# Side-chain replacements in a minibinder against a Bacillales Fe-S oxidoreductase

The target was a predicted Fe-S oxidoreductase from Bacillales, or possibly one domain of it. None of these binders was made or assayed; all structures and binding effects are predictions.

Target sequence: MMKKYLFAIILLLLAGCSNGENTEVKFTEKQAVPFEIIKYDEKIAPIYETLVPHIAYANTQGQFESLQARFDVDNFTLDMDKYMAVFIVTYSGSCGTSVDNVYKHGNYLAVQLIDNVGQKCEDEGVPHTFVLQVEKDEYEKVQLYNGEILKSSMDVE

Starting design: NLSAKEIIMILADKLYALQIEFYENDLSVEEKQEVMDELEDLIEETEEAIENNEFSERDEALLKRIIRMAEKLYRKVKKAKEEQQ

Backbone model:
Amino acid sequence: MMKKYLFAIILLLLAGCSNGENTEVKFTEKQAVPFEIIKYDEKIAPIYETLVPHIAYANTQGQFESLQARFDVDNFTLDMDKYMAVFIVTYSGSCGTSVDNVYKHGNYLAVQLIDNVGQKCEDEGVPHTFVLQVEKDEYEKVQLYNGEILKSSMDVE
Amino acid sequence: NLSAKEIIMILADKLYALQIEFYENDLSVEEKQEVMDELEDLIEETEEAIENNEFSERDEALLKRIIRMAEKLYRKVKKAKEEQQ
């Protein structure tokens, strides 16, 4: 029965507070920023067996190399004077998930995911790892959304 | 007694801390040697965990992945230390 309460709590937050409170965020086309997915990996995640989405950032070469090591991904090159890297692990059913858009929302970088649709999507909790390239800006946070629902947030320091 | 998940998380957190220490800091030769020593200890601790516990095949694979990643980091730190000398 505990799984029902977790789903019910999430659904109640969406239904009860969707009218402009802090539980739902809308993005506009004007807020969209260019991005590239420089790595995608399926069924592989960092060493934490969790079903909790996670977002992280790298603004320096050291941070980028540290996260590459943590995510156990191949060495990528990126001009860290011009770009920020964003590392995401998320979990979905068997049909997967994709990065819909990236937005600048105030001083926050928001990555918006969308679950892929299909006829035979099984609820498997499949991990998906994304590495994004985004132009640098004075972001205060990086945030991960599934649709309009915030799933993870990290302060930029 | 720690669960399999807790053991894996503790050992993975030690690895991640050493990755951050090496990649995000300008370490001296002596500090690089300290990181190498800590990586050897981590590998040994992880091997002992595998030997002393009955992990599932999946959990044992995660622990072996920690060892592989620690060995990779060890080689990178060693190379950087040698280039600094």

The 85-residue binder rested on the target through its first and third helices. Met9, Ala12, Asp13 and Tyr16 of helix 1 met a target loop at Ile47 and Tyr48. Farther along, binder Gln19, Tyr23 and Glu24 lay against a helical stretch of the target from Gln63 to Arg70. From helix 3, Arg65, Ile66 and Met69 gathered around target Ile47, with Arg65 also forming a salt bridge to target Asp72.

Each variant was built from and compared with the incumbent, the best design up to that point.

## 1. Y16W and I66T

Combining Y16W in helix 1 with I66T in helix 3 greatly reduced predicted binding. Binder Tyr16 had hydrogen-bonded to the backbone of target Ile47 and leaned on Tyr48 and Arg70. Tryptophan lost that bond and lay against target Ser66, Leu67 and Arg70. The smaller, more polar Thr66 gave up the contact with target Ile47, as did binder Arg65. Either replacement could have loosened the hold on the loop.

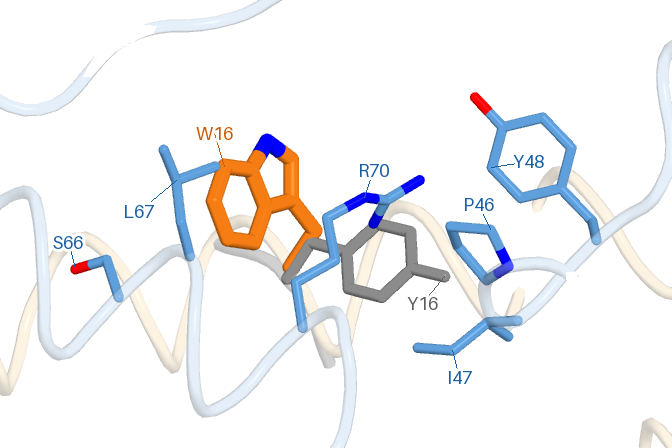
Y16W is shown with the old side chain in gray, the new one in orange, and target residues including Ile47, Tyr48 and Arg70 in blue. Each close-up shows one of several predicted models, with close polar atoms joined by dashes; only those that persist from model to model count as bonds in the text.

## 2. E24D

With E24D, predicted binding was sharply reduced. Binder Glu24, in helix 1, had rested against target Gln63 and Ser66 and hydrogen-bonded to the serine. The variant could not be placed reliably on the target. Since aspartate keeps the charge but is one carbon shorter, reach probably mattered here.

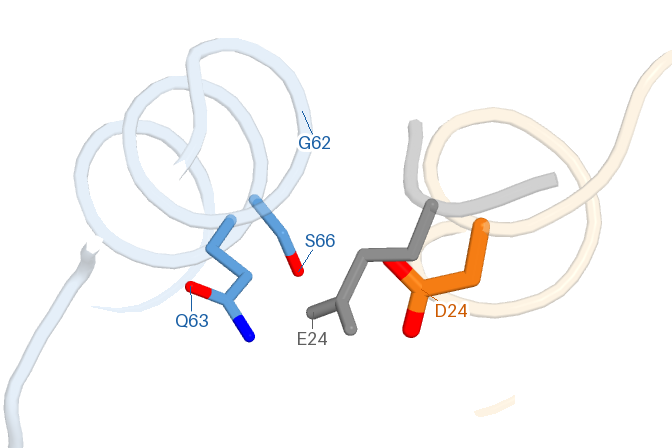
E24D is shown beside target Gly62, Gln63 and Ser66.

## 3. Y16E

The replacement Y16E reduced predicted binding. Glutamate formed a salt bridge with target Arg70 but lost the tyrosine's contacts with target Ile47 and Tyr48, and binder Asp13 also let go of Tyr48. A charge pair apparently could not stand in for a ring that spanned the target's loop and helix.

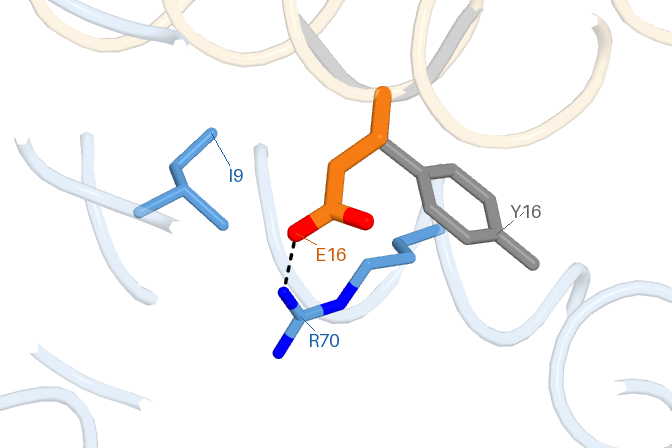
Y16E is shown with target Ile9 and Arg70, with the old binder overlaid on the new pose.

## 4. E24F

E24F left predicted binding greatly reduced. No dependable pose emerged to show what became of the contacts with target Gln63 and Ser66. A bulky, nonpolar ring was plausibly a poor partner for these polar side chains.

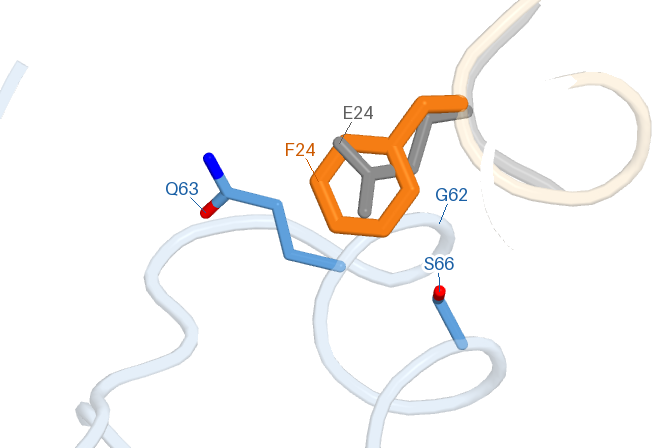
E24F is overlaid on the incumbent's pose near target Gly62, Gln63 and Ser66.

## 5. I20Y and K72N

When I20Y and K72N were made together, predicted binding was much reduced. Binder Ile20 in helix 1 had only grazed target Ser66, and Lys72 in helix 3 had only grazed target Asp72. The variant's placement was uncertain. Tyrosine may have crowded the target helix, or the lysine's charge may have been useful, but the two effects were not separated.

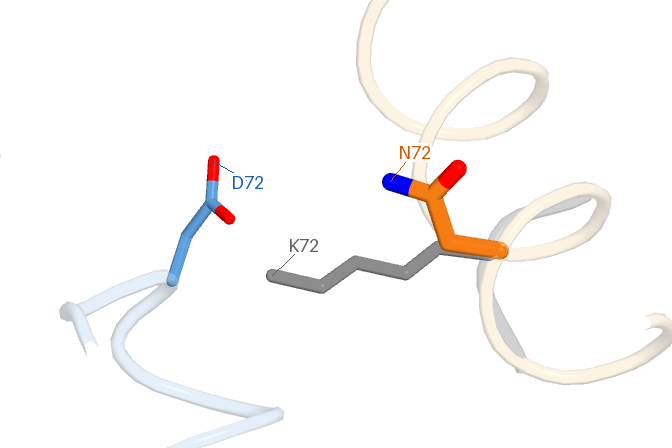
K72N is overlaid on the incumbent's pose beside target Asp72.

## 6. Y23M and E24A

The pair Y23M and E24A strongly reduced predicted binding. Binder Tyr23 had covered target Glu65, Ser66 and Ala69, next to the patch held by Glu24. The variant had no trustworthy pose. Removing both the ring and the long polar side chain probably stripped away much of the grip on the target helix.

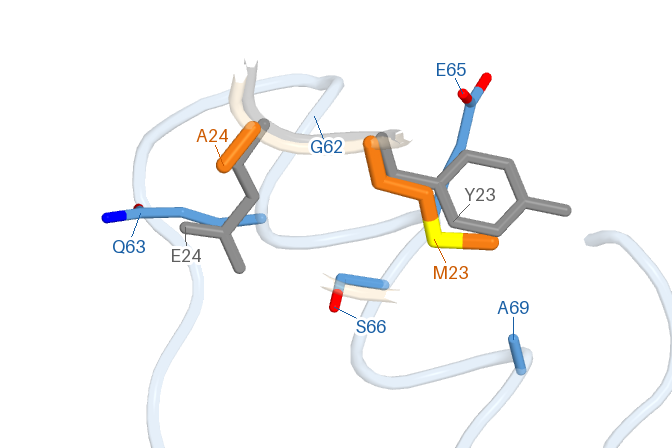
Y23M and E24A are overlaid on the incumbent's pose near target Gln63, Glu65, Ser66 and Ala69.

## 7. K76A

After K76A, predicted binding was essentially unchanged. Binder Lys76, in helix 3, had just brushed target Asn75, and alanine made no lasting contact, consistent with a peripheral position. The starting design remained the incumbent.

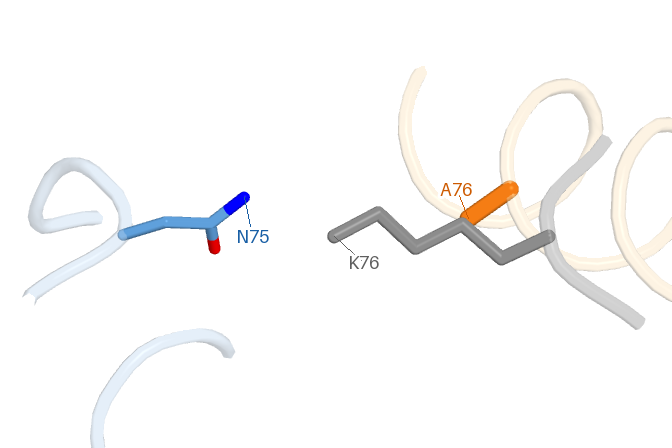
K76A is shown near target Asn75.

## 8. I20G

I20G improved predicted binding, and this variant became the incumbent. Like isoleucine, glycine made only glancing contact with target Ser66, while binder Asp13 and Tyr16 lost their contacts with target Tyr48. These changes did not explain the gain. Glycine usually destabilizes a helix, but removing a branched side chain may have let the two helices settle together more easily.

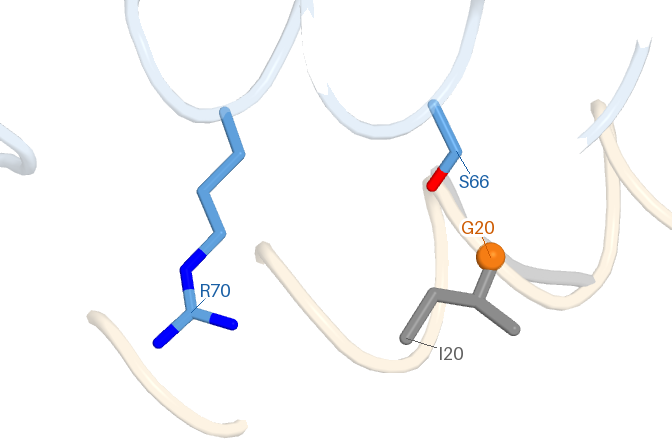
I20G is shown with target Ser66 and Arg70.

## 9. Q19E and E24Y

Adding Q19E and E24Y to the new incumbent reduced predicted binding. Binder residue 19 traded contact with target Ala69 for a salt bridge to Arg70. Tyr24 lost the bond to target Ser66, instead bonding to the backbone of target Tyr57 and touching Tyr57, Gln63 and Met154.

The binder shifted, regaining contacts with target Tyr48, but its Tyr23 left target Glu65 and Ala69, and its Arg65 lost a hydrogen bond to the backbone of target Ala45. The new interactions apparently did not repay those losses.

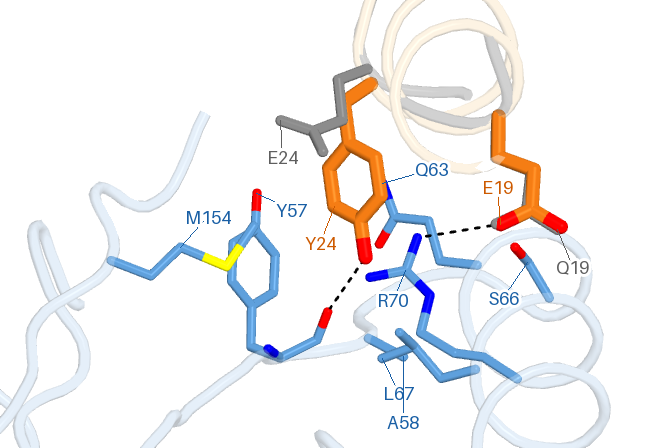
E24Y and Q19E are shown with target residues including Tyr57, Gln63, Arg70 and Met154, with the old binder overlaid on the new pose.

## 10. L15F and E24V

For L15F with E24V, predicted binding was greatly reduced. Binder Leu15, in helix 1, had made no consistent target contact, and the variant could not be positioned with confidence. Short, branched valine probably could not reproduce glutamate's contacts with target Gln63 and Ser66, although phenylalanine might also have disturbed the binder's own packing.

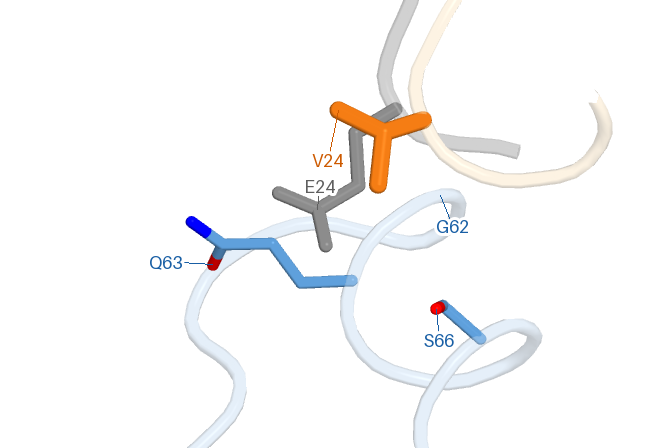
E24V is shown beside target Gly62, Gln63 and Ser66.

## 11. K5G and M9L

With K5G and M9L, both in helix 1, predicted binding was improved, and the pair joined I20G in the incumbent. Binder Met9 had touched only target Tyr48, whereas leucine nestled against Ile47, Tyr48 and Glu49. Binder residue 5 had no persistent contact before or after. A broader fit on the loop was the likelier explanation, but M9L was not tried alone.

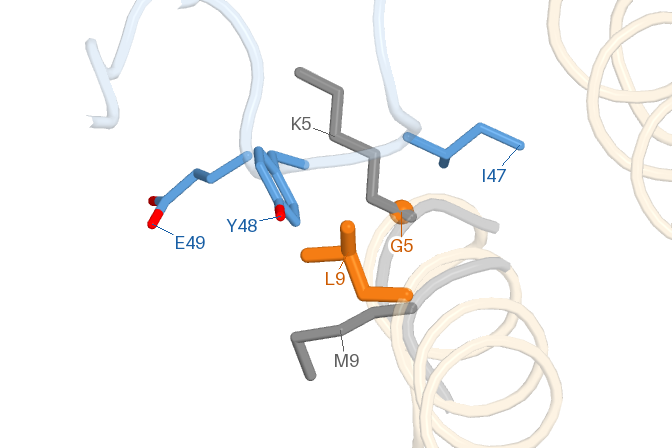
M9L and K5G are shown with target Ile47, Tyr48 and Glu49.

## 12. Y16W

On its own, Y16W sharply reduced predicted binding. Tryptophan touched target Tyr48 and Arg70, as this incumbent's tyrosine did, but lacked the hydrogen bond to the Ile47 backbone. The pose moved, taking binder Leu9 off target Ile47 and Glu49, and binder Leu62 off Ile47. New contacts from binder Met69 and a salt bridge from binder Arg58 to target Glu49 did not compensate. Every replacement of Tyr16 had lost the backbone bond, suggesting that its hydroxyl helped anchor the loop.

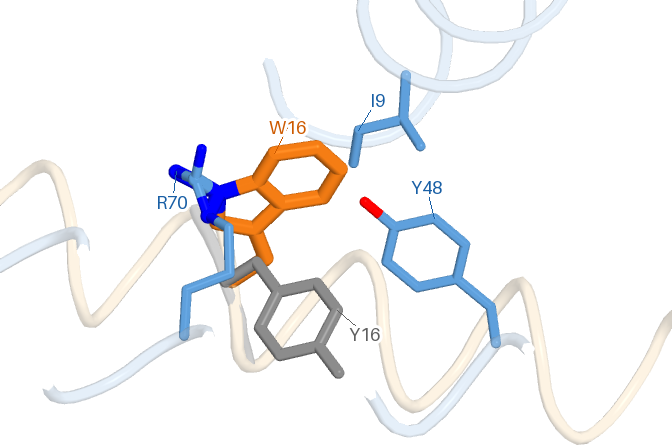
Y16W is shown with target Ile9, Tyr48 and Arg70, with the old binder overlaid on the new pose.

## 13. Q19D

Under Q19D, predicted binding was heavily reduced. Binder Gln19 had rested on target Ala69, and the variant gave no reliable pose. Aspartate is shorter, charged and less suited to a helix, any of which could have contributed.

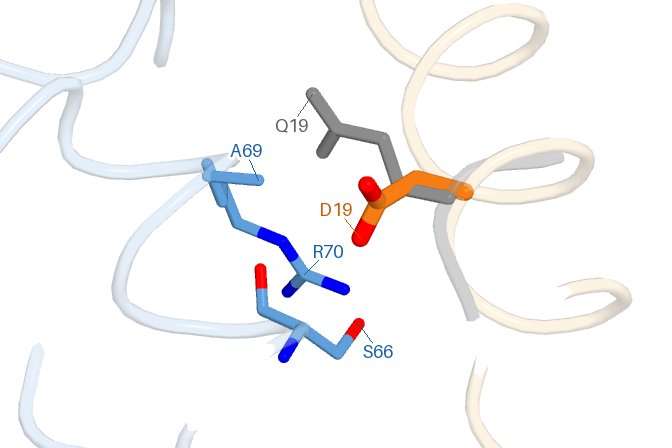
Q19D is overlaid on the incumbent's pose near target Ser66, Ala69 and Arg70.

## 14. L62V

L62V, in helix 3, left predicted binding about the same and was not kept. Valine touched target Ile47 as leucine had, and binder Tyr16 gained packing against that residue. The site seemed to tolerate a smaller hydrophobic side chain.

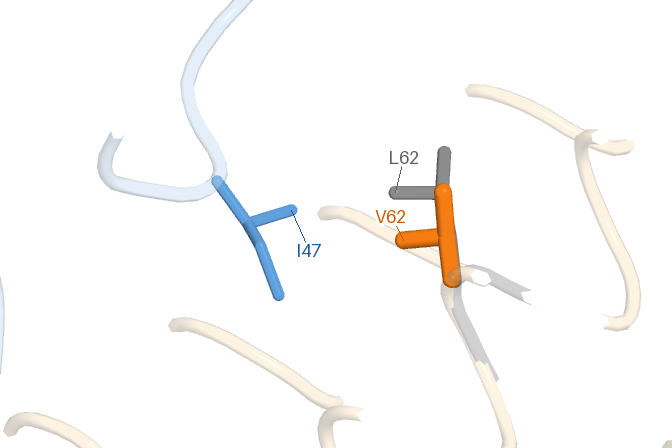
L62V is shown beside target Ile47.

## 15. E24Q

With E24Q, predicted binding was effectively unchanged, so the incumbent stayed. Glutamine lay against target Gly62, Gln63 and Ser66 without the hydrogen bond to the serine. Neither that bond nor the negative charge therefore appeared essential. Together with the earlier variants, this pointed to a need for a slender, polar side chain of glutamate's length.

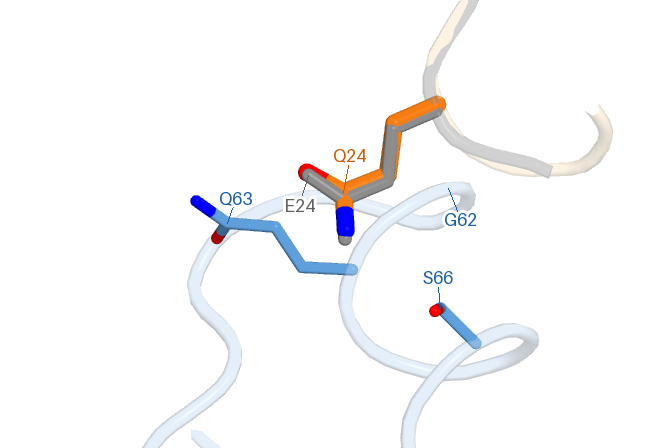
E24Q is shown beside target Gly62, Gln63 and Ser66.

## The final design and what the target favors

The best design carried K5G, M9L and I20G. Its predicted binding was improved over the start, and its interface was modelled with confidence.

Final design: NLSAGEIILILADKLYALQGEFYENDLSVEEKQEVMDELEDLIEETEEAIENNEFSERDEALLKRIIRMAEKLYRKVKKAKEEQQ

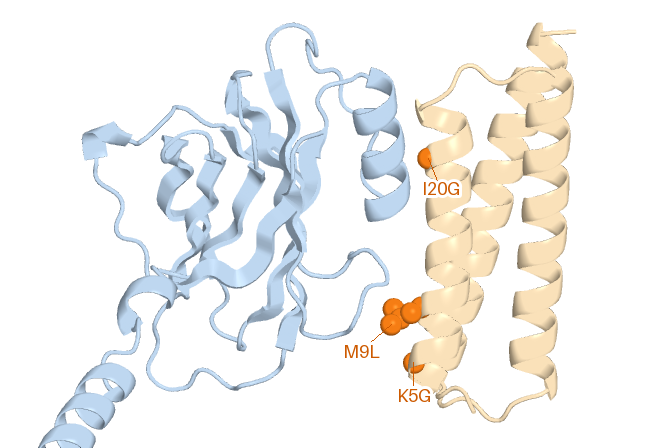
The final complex is shown with the target in pale blue, the binder in pale orange, and the side chains that differ from the start as orange spheres.

At the target's Ile47 to Glu49 loop, the predictions favor hydrophobic cover, supplied here by binder Leu9, Ala12, Leu62 and Ile66, with valine tolerated at 62. Binder Arg65 adds a hydrogen bond to the backbone of target Ala45. Tyrosine is preferred at binder position 16, where it bonds to the loop's backbone while reaching target Arg70.

Along the target helix, the predictions favor glutamine at binder position 19, glycine at 20, and glutamate or glutamine at 24. In the final model, the Gly20 backbone hydrogen-bonded to target Ser66. Binder Tyr23 also covered this helix, though it was never replaced alone.

The predictions argue against tryptophan or glutamate at 16, aspartate at 19, and short or aromatic side chains at 24. Bulk at 20 is also suspect, on the weaker evidence of a paired replacement. Overall, they favor keeping the fit to both loop and helix over gaining a salt bridge at its expense.